The target is a GNAT family acetyltransferase from Roseobacteraceae.

Target sequence: MSLSIRPISTEAALDLRHAVLWPDHPRDFSRVDQDDSATHFGAFQGDDLVCVVSLFNTPQGVQLRKFATLPQWQGQGIGSRMLRHVLYQFSDAPRIFLDARSEASGLYQRFGFRIYEDGVIKNGRPYCRMERLNQSVS

Starting minibinder, 69 residues: RSPADLDDAEFEALLRRLEARMAADPGFARRFEREFEAGMARLARFDPGFSPEQDGRDYLKHLAIYWLN

The predicted pose of the binder on its target:
């Protein structure tokens, strides 16, 4: 079965977030502010949802959050394929931004994100803030 | 109704309850802090788009509601 990526409902995104991020907590722990106004994408292997991501419109730009892949499907390039799909769908956005742990920054840098603020260490893990600007050649 | 649907006043009141409980019960405070740190580490590990400030605020709300009730 080939991988397909398409928009999904908030509830589908919560189910996968719960499985990956909060398996030992109530499902509602996976909900974040403004989920119902966000755009959610899911990656499907056949009929099975295996990866999700959410895009939020904010005054500062489009924020990418809650990028999660089921453990058994990690390390197979699904995250890169999802990110490519998102960037295609949001090609008109002037700015897409995110916070990430520093060891994840290489993925985003390969897709044209740059670090605009060095991360703060939290729980022994460095974080950074990254953005991708859609600039026209003039 | 999601616990994340708190307005600003409700959130501030929740934080005051949490702070008071932590001050009154150091055992609770240590357990709460340990669980909060564990949850933040889990997000950092499994969510490449993790937003420490926003996700920290959201997790704090959920955890405080769950543990104070």
């Amino acid at each position: 079965m080939s991988l397909s990526i398409r928009p999904i409902s908030t509830e589908a995104a919560l189910d996968l977030r719960h499985a990956v991020l909060w398996p030992d907590h109530p499902r509602d722990f996976s909900r974040v502010d403004q989920d119902d106004s966000a755009t959610h994408f899911g990656a499907f292997q056949g009929d099975d949802l295996v990866c999700v991501v959410s895009l939020f419109n904010t005054p500062q730009g489009v924020q990418l959050r809650k990028f999660a892949t089921l453990p058994q499907w990690q390390g197979q390039g699904i995250g890169s394929r999802m990110l490519r799909h998102v960037l295609y769908q949001f090609s008109d956005a002037p700015r897409i931004f995110l916070d990430a742990r520093s060891e994840a920054s290489g993925l985003y840098q390969r897709f044209g994100f740059r670090i605009y603020e060095d991360g703060v260490i939290k729980n022994g893990r460095p974080y950074c803030r990254m953005e991708r600007l859609n600039q026209s050649v003039s | 109704r999601s616990p994340a649907d708190l307005d600003d006043a409700e959130f501030e009141a929740l934080l005051r309850r949490l702070e008071a409980r932590m001050a009154a019960d150091p055992g609770f405070a240590r357990r709460f802090e340990r669980e909060f740190e564990a949850g933040m580490a889990r997000l950092a590990r499994f969510d490449p788009g993790f937003s420490p400030e926003q996700d920290g605020r959201d997790y704090l709300k959920h955890l405080a509601i769950y543990w104070l009730n």

Nothing here is measured in a lab: every structure and every outcome is a computed prediction.

What does P3K + G39H + R45D do to the starting binder? Its loop residue P3 grazes target D28, while in helix 2, G39 brushes target W22 and the backbone of R45 hydrogen-bonds to target R101.

The design ranks far lower, and the start remains the current lead. The binder can no longer be placed reliably, so there are no new contacts to read. Histidine may crowd target W22, but any of the three swaps could be responsible.

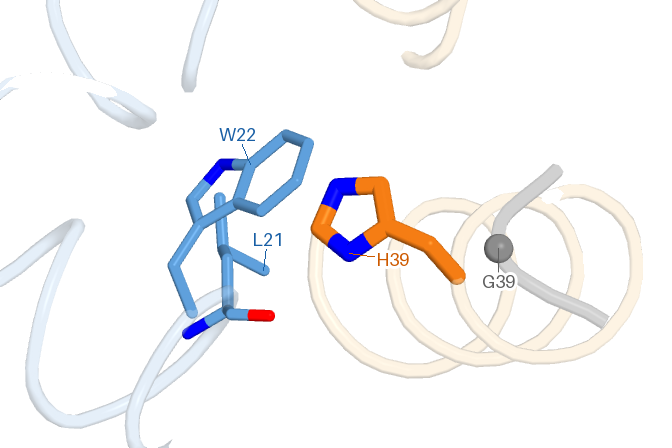
G39H beside target L21 and W22, with the old side chain in gray, the new one in orange and target residues in blue. Dashes in these pictures mark polar contacts in a single prediction; the text follows the consensus of the predictions, so the two can differ.

How does E53Q fare? Binder E53, in helix 3, forms a salt bridge with target R129.

This swap is predicted to destabilize the complex severely, leaving no dependable binding pose, and is dropped. Glutamine has nearly the shape of glutamate but no charge, which suggests that the starting design relies heavily on this ionic pair.

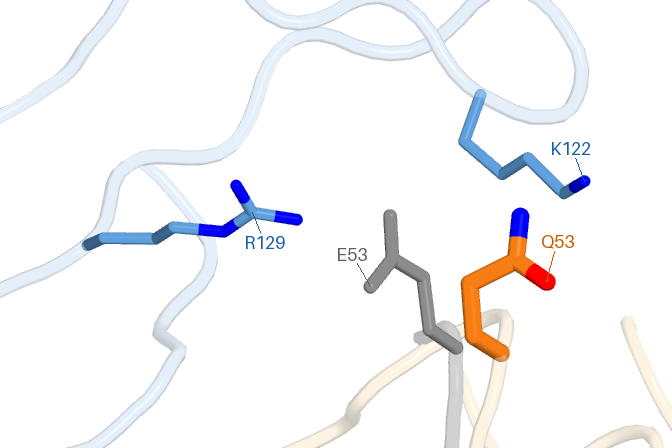
E53Q with target K122 and R129.

What follows from P48E? The proline sits in the binder's loop between helices 2 and 3, in only faint contact with target F67, D99, A100, R101 and A104.

The variant ranks higher and becomes the current lead. E48 lies against target F67, shares a backbone-to-backbone hydrogen bond with it, and forms a salt bridge with target R101. Its backbone also bonds to target Y108, and neighboring binder D47 gains a bond to the backbone of target K66. The swap plausibly does two jobs, supplying the backbone NH that proline lacks and placing a negative charge beside an arginine.

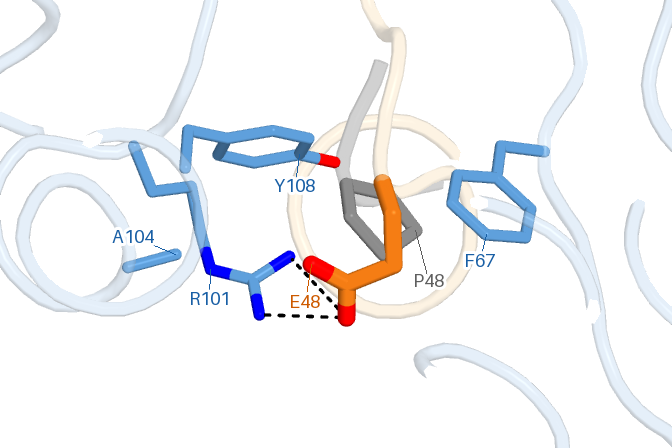
P48E among target F67, R101, A104 and Y108.

With E48 in place, what comes of L43V + D47Q + D58H? L43 in binder helix 2 rests on target L21 and W22. Loop residue D47 touches target L21, pairs with the charge of target K66, and bonds to the target backbone at K66 and F67. D58 in helix 3 forms a salt bridge with target R65, touches target V32 and lies near the like-charged target D33.

The combination ranks much lower and is discarded. No trustworthy pose emerges. Removing two acids that face basic residues is a likely cause, though the shorter valine may contribute.

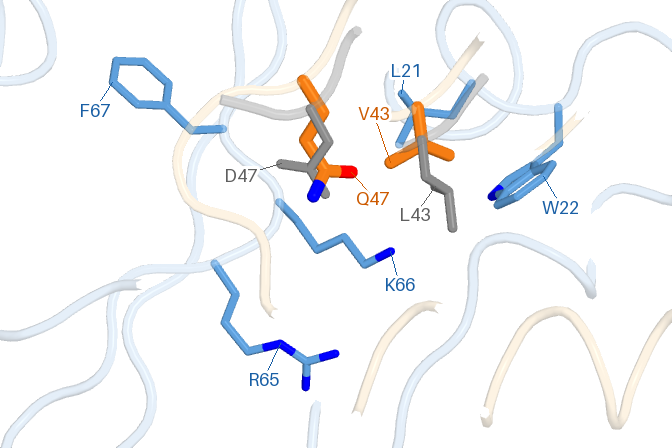
D47Q and L43V with target L21, W22, R65, K66 and F67.

Where does H62E leave the design? Binder H62, in helix 3, leans on target D28 and F29 and hydrogen-bonds to the backbone of target R31.

It ranks lower, so histidine stays. E62 keeps only the contact with F29. Glutamate ordinarily cannot donate a hydrogen bond from its side chain, and its charge probably sits poorly beside target D28.

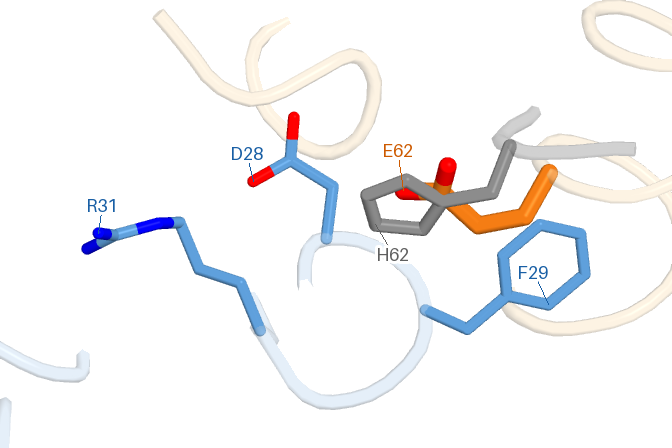
H62E near target D28, F29 and R31.

What is the effect of D5K? D5, in the binder's N-terminal loop, only just reaches target D33.

The ranking is about the same, and the swap is not kept. K5 settles against D33, while binder A4 and D58 lose touch with target V32 and binder H62 with target D28. Any benefit from opposite charges may be offset by those losses.

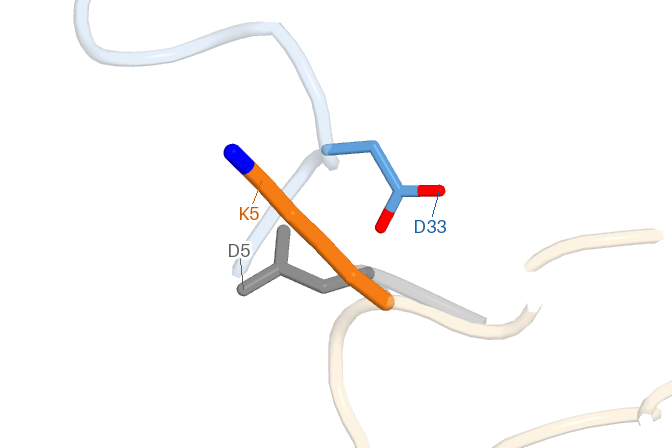
D5K next to target D33.

How does the complex respond to D47I? In the binder's central loop, D47 contacts target L21, forms a salt bridge with target K66, and bonds to the target backbone at K66 and F67.

Isoleucine is predicted to destabilize it and is set aside. I47 still touches L21 and K66, but the polar links vanish, as does the bond from binder E48 to target Y108. Nonpolar contact apparently cannot replace what the aspartate provides.

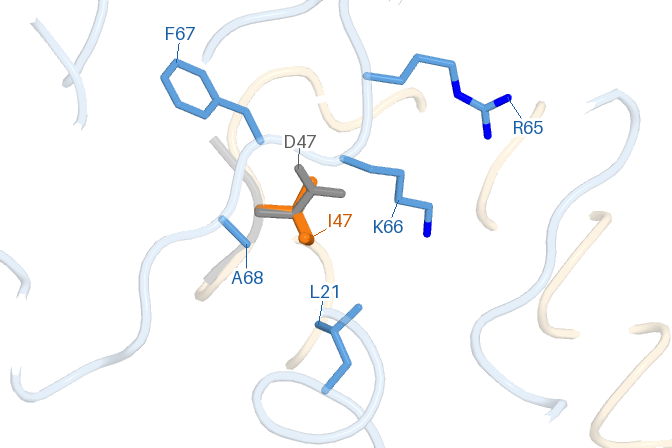
D47I with target L21, R65, K66, F67 and A68.

What happens with F46I? Binder F46, at the end of helix 2, lies against target V20.

This round ranks lower, and the current lead stands. I46 contacts target L21 instead, and binder F50 loses its contact with target Y127. A shorter, branched side chain may be unable to fill the space beside V20 as a ring does.

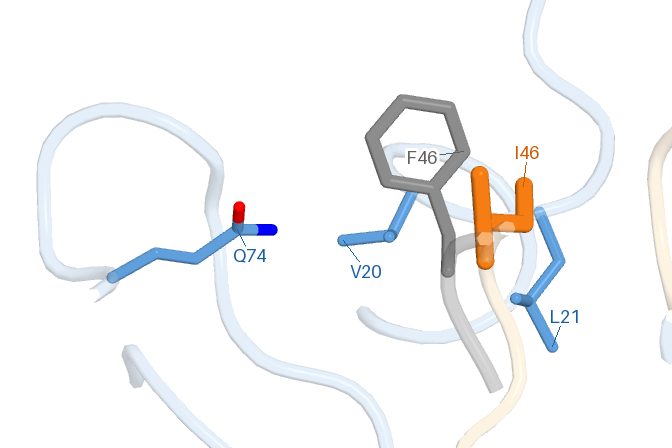
F46I near target V20, L21 and Q74.

What does D5L + D47Y + S51V bring? All three lie in binder loops: D5 skims target D33, D47 engages target L21, K66 and F67, and S51 hydrogen-bonds to target D99.

The design ranks far lower, with no reliable placement on the target, and is dropped. Valine has no hydroxyl to offer D99, and tyrosine puts a bulky ring where a small acid sat. The earlier D47I result casts suspicion on position 47, but this round cannot apportion the blame.

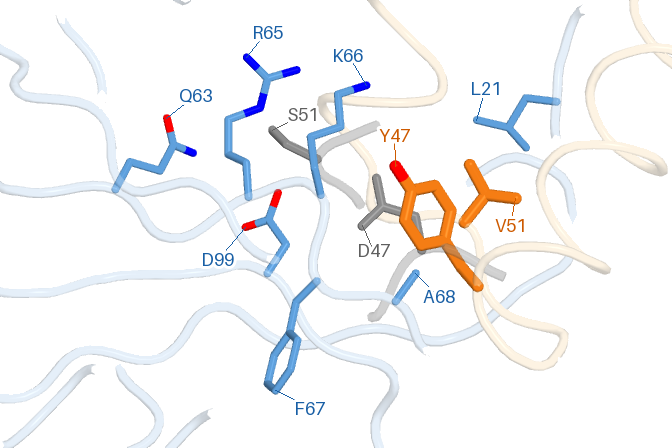
D47Y and S51V with target residues including L21, K66, F67 and D99.

How does Q54Y compare with the current lead? Binder Q54, in helix 3, hydrogen-bonds to target Q63 and lies along target R65.

The two rank about level, and glutamine stays. Y54 touches Q63 without the hydrogen bond. Binder E37 and F50 pick up target R125, while binder D47 loses some of its contacts and F50 leaves target Y127. The gains and losses seem to cancel.

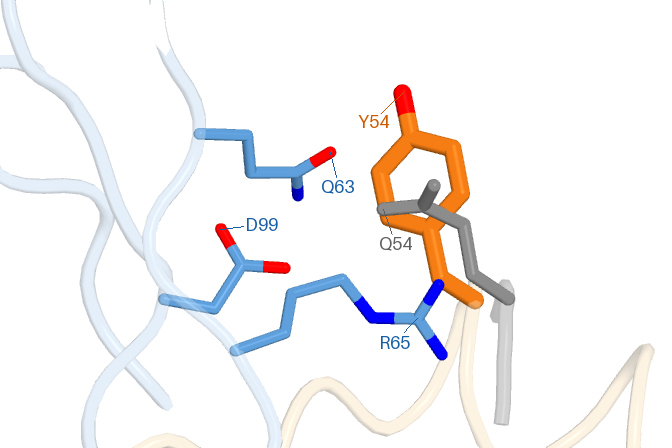
Q54Y with target Q63, R65 and D99.

And what of Y59F? The ring of Y59, in binder helix 3, sits against target W22 and F29.

The ranking hardly moves, so the current lead is retained. F59 touches the same two aromatic residues, suggesting that the ring does the work and the hydroxyl adds little.

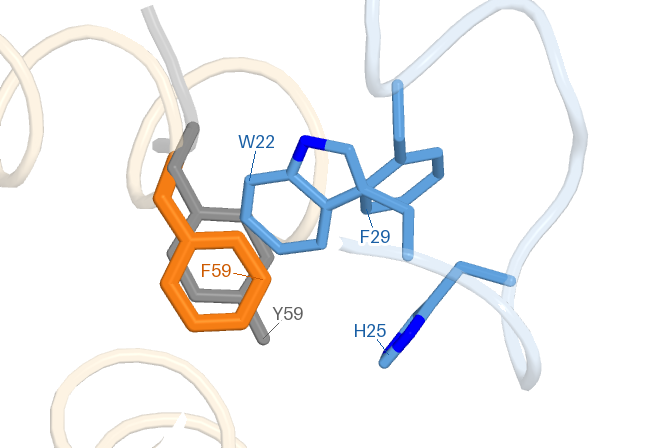
Y59F beside target W22, H25 and F29.

What does Q54E do? It places an acid at the binder helix 3 position where glutamine bonds to target Q63 and touches target R65.

There is no appreciable change in rank, and the swap is left out. E54 stays against R65 without forming a salt bridge, and binder S51 now bonds to Q63 in its place. With glutamine, tyrosine and glutamate ranking alike, this position looks tolerant.

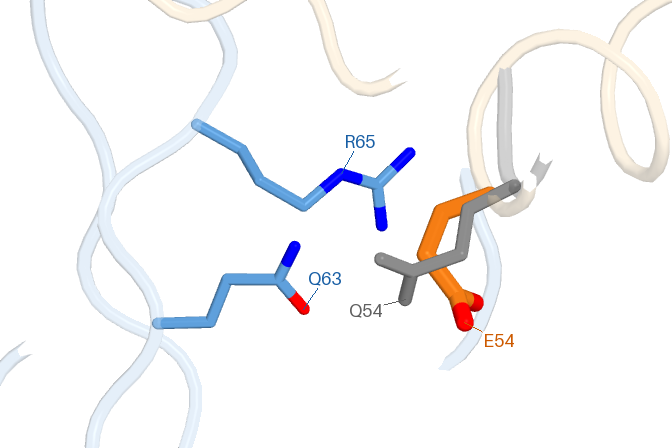
Q54E facing target Q63 and R65.

How does E19R + G39A + F50Y turn out? E19 in binder helix 1 has no lasting target contact, G39 in helix 2 grazes target W22, and loop residue F50 rests on target Y127.

Together the swaps are predicted to destabilize the complex, and none is kept. R19 still has no steady partner, A39 touches W22, and Y50 trades Y127 for a hydrogen bond to target N123. Binder Y59 also gains a bond to target H25. These contacts do not readily explain the decline.

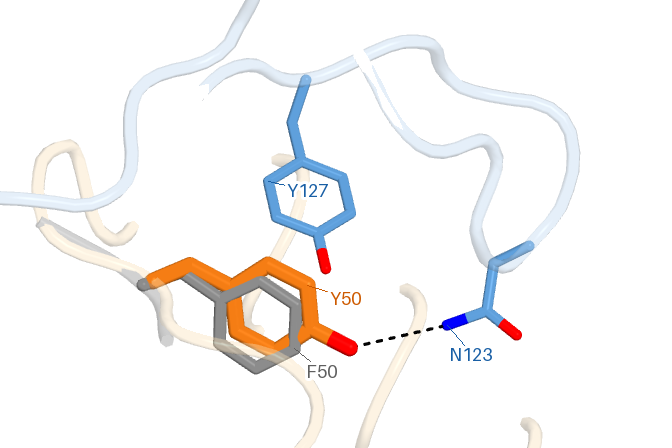
F50Y near target N123 and Y127.

What is the result of R42G? Binder R42, in helix 2, lies across target L21 and P23 and hydrogen-bonds to the backbone of L21.

The design ranks much as before, and arginine stays. G42 makes no persistent contact with the target. Since glycine also tends to weaken helices, the even result suggests that the arginine contributes less than its contacts imply.

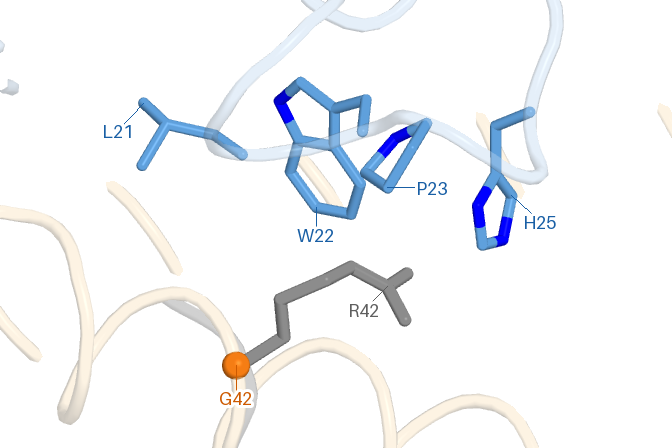
R42G with target L21, W22, P23 and H25.

Where does S51N + E53G + Y66R land? Binder loop residue S51 bonds to target D99. In binder helix 3, E53 forms salt bridges with target K122 and R129, and Y66 covers target P26 and F29.

It ranks lower and is not carried forward. N51 and R66 keep their predecessors' partners, but G53 loses both salt bridges and merely brushes target K122 and N123. The missing charge is a plausible cause, in line with E53Q, although the swaps are not separated here.

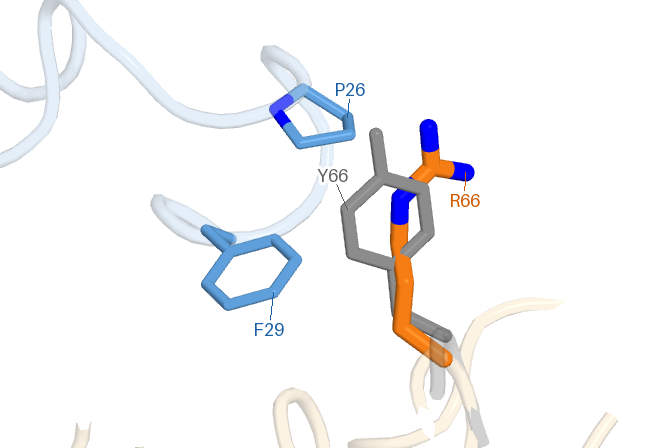
Y66R against target P26 and F29.

What difference does F46Y make? The phenylalanine at the end of binder helix 2 touches target V20.

Tyrosine is predicted to stabilize the complex, and it joins E48 in the current lead. Y46 keeps the V20 contact that isoleucine lost, consistent with a preference for a ring. Its hydroxyl shows no hydrogen bond to the target, and changes elsewhere are mixed, so the contacts leave the gain unexplained.

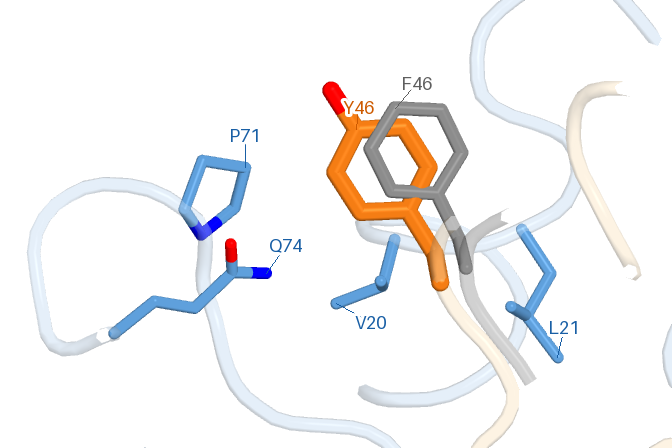
F46Y among target V20, L21, P71 and Q74.

How does D47N fare on this background? Binder D47 now forms a salt bridge with target K66 and hydrogen-bonds to the target backbone at K66 and F67.

The variant ranks far lower, so aspartate remains. N47 retains only the bond to F67. Asparagine is almost the same size, which points to the carboxylate: its charge, its two hydrogen-bond-accepting oxygens, or both, probably suit this site.

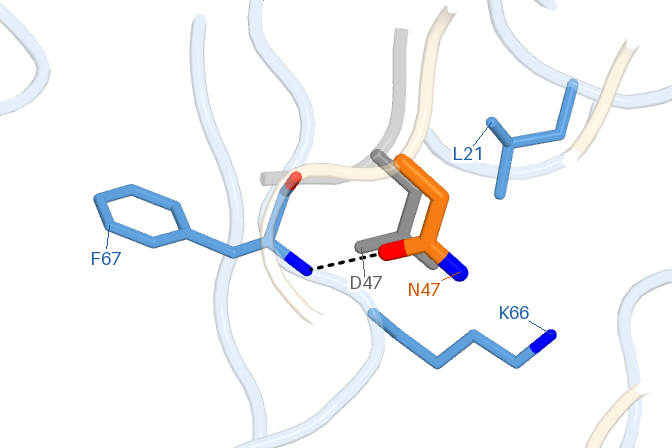
D47N with target L21, K66 and F67.

What comes of S2N + D5A + G49A? In the binder's N-terminal loop, S2 skims target D28 and R31, and D5 now has no steady partner. In the central loop, G49 lightly touches target L64, R65, F67, D99 and Y108.

This design ranks higher, and all three swaps enter the current lead. N2 rests on target R31, A5 grazes target D33, and A49 sits against target L64. The added methyl at 49 may fill a small gap, but no swap can be credited alone. Binder D47 loses its salt bridge to target K66, hinting that the aspartate's value goes beyond that pairing.

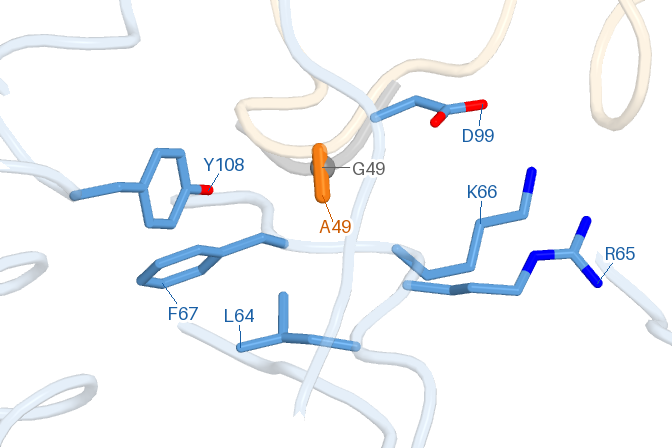
G49A with target L64, R65, K66, F67, D99 and Y108.

What does the charge reversal E35R do? Binder E35, in helix 2, hydrogen-bonds to target H25.

The rank is essentially unchanged, and the swap is not adopted. R35 also bonds to H25, lies against it, and reaches the backbone of target D24. Histidine can donate or accept a hydrogen bond, which may be why either residue serves.

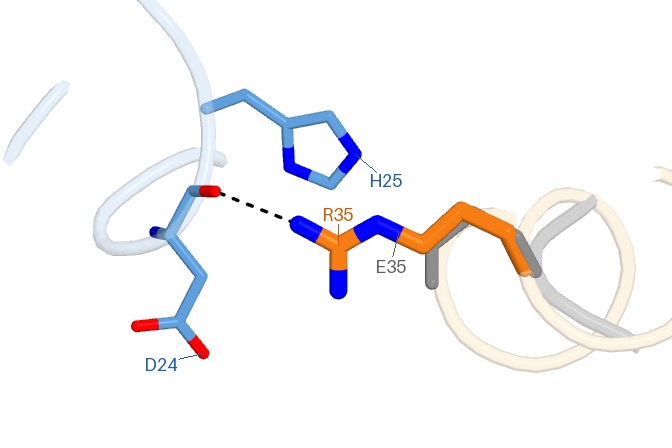
E35R beside target D24 and H25.

The best design overall carries S2N + D5A + F46Y + P48E + G49A. It ranks far higher than the start, and its interface is predicted with confidence.

Final sequence: RNPAALDDAEFEALLRRLEARMAADPGFARRFEREFEAGMARLARYDEAFSPEQDGRDYLKHLAIYWLN

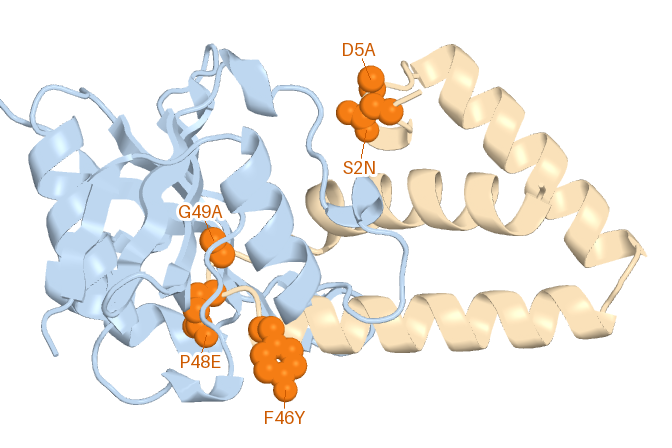
The final complex, with the target in pale blue, the binder in pale orange and side chains that differ from the start as orange spheres.

Against this target, the predictions favor a binder whose central loop fits closely along target L64 to F67. Binder position 47 does best as aspartate, hydrogen-bonding to the target backbone. Position 48 prefers glutamate to proline, pairing its backbone with target F67 and its charge with target R101. An aromatic ring at 46, preferably tyrosine, meets target V20, and alanine at 49 meets target L64, though its benefit is seen only together with N2 and A5.

In binder helix 3, the predictions favor an acid at 53 facing target R129, and histidine over glutamate at 62. The best design also keeps binder D55 and D58 by the target's basic R65 and K66 patch, and lays binder L43, Y59, L63 and Y66 over target L21, W22, P26 and F29, although no round isolates the need for those contacts. Binder positions 35, 42 and 54 tolerate the swaps tried, and 59 can do without its hydroxyl. The changes to avoid are neutralizing binder D47 or E53, even with a look-alike amide, trading the ring at 46 for isoleucine, and placing an acid at 62 beside target D28.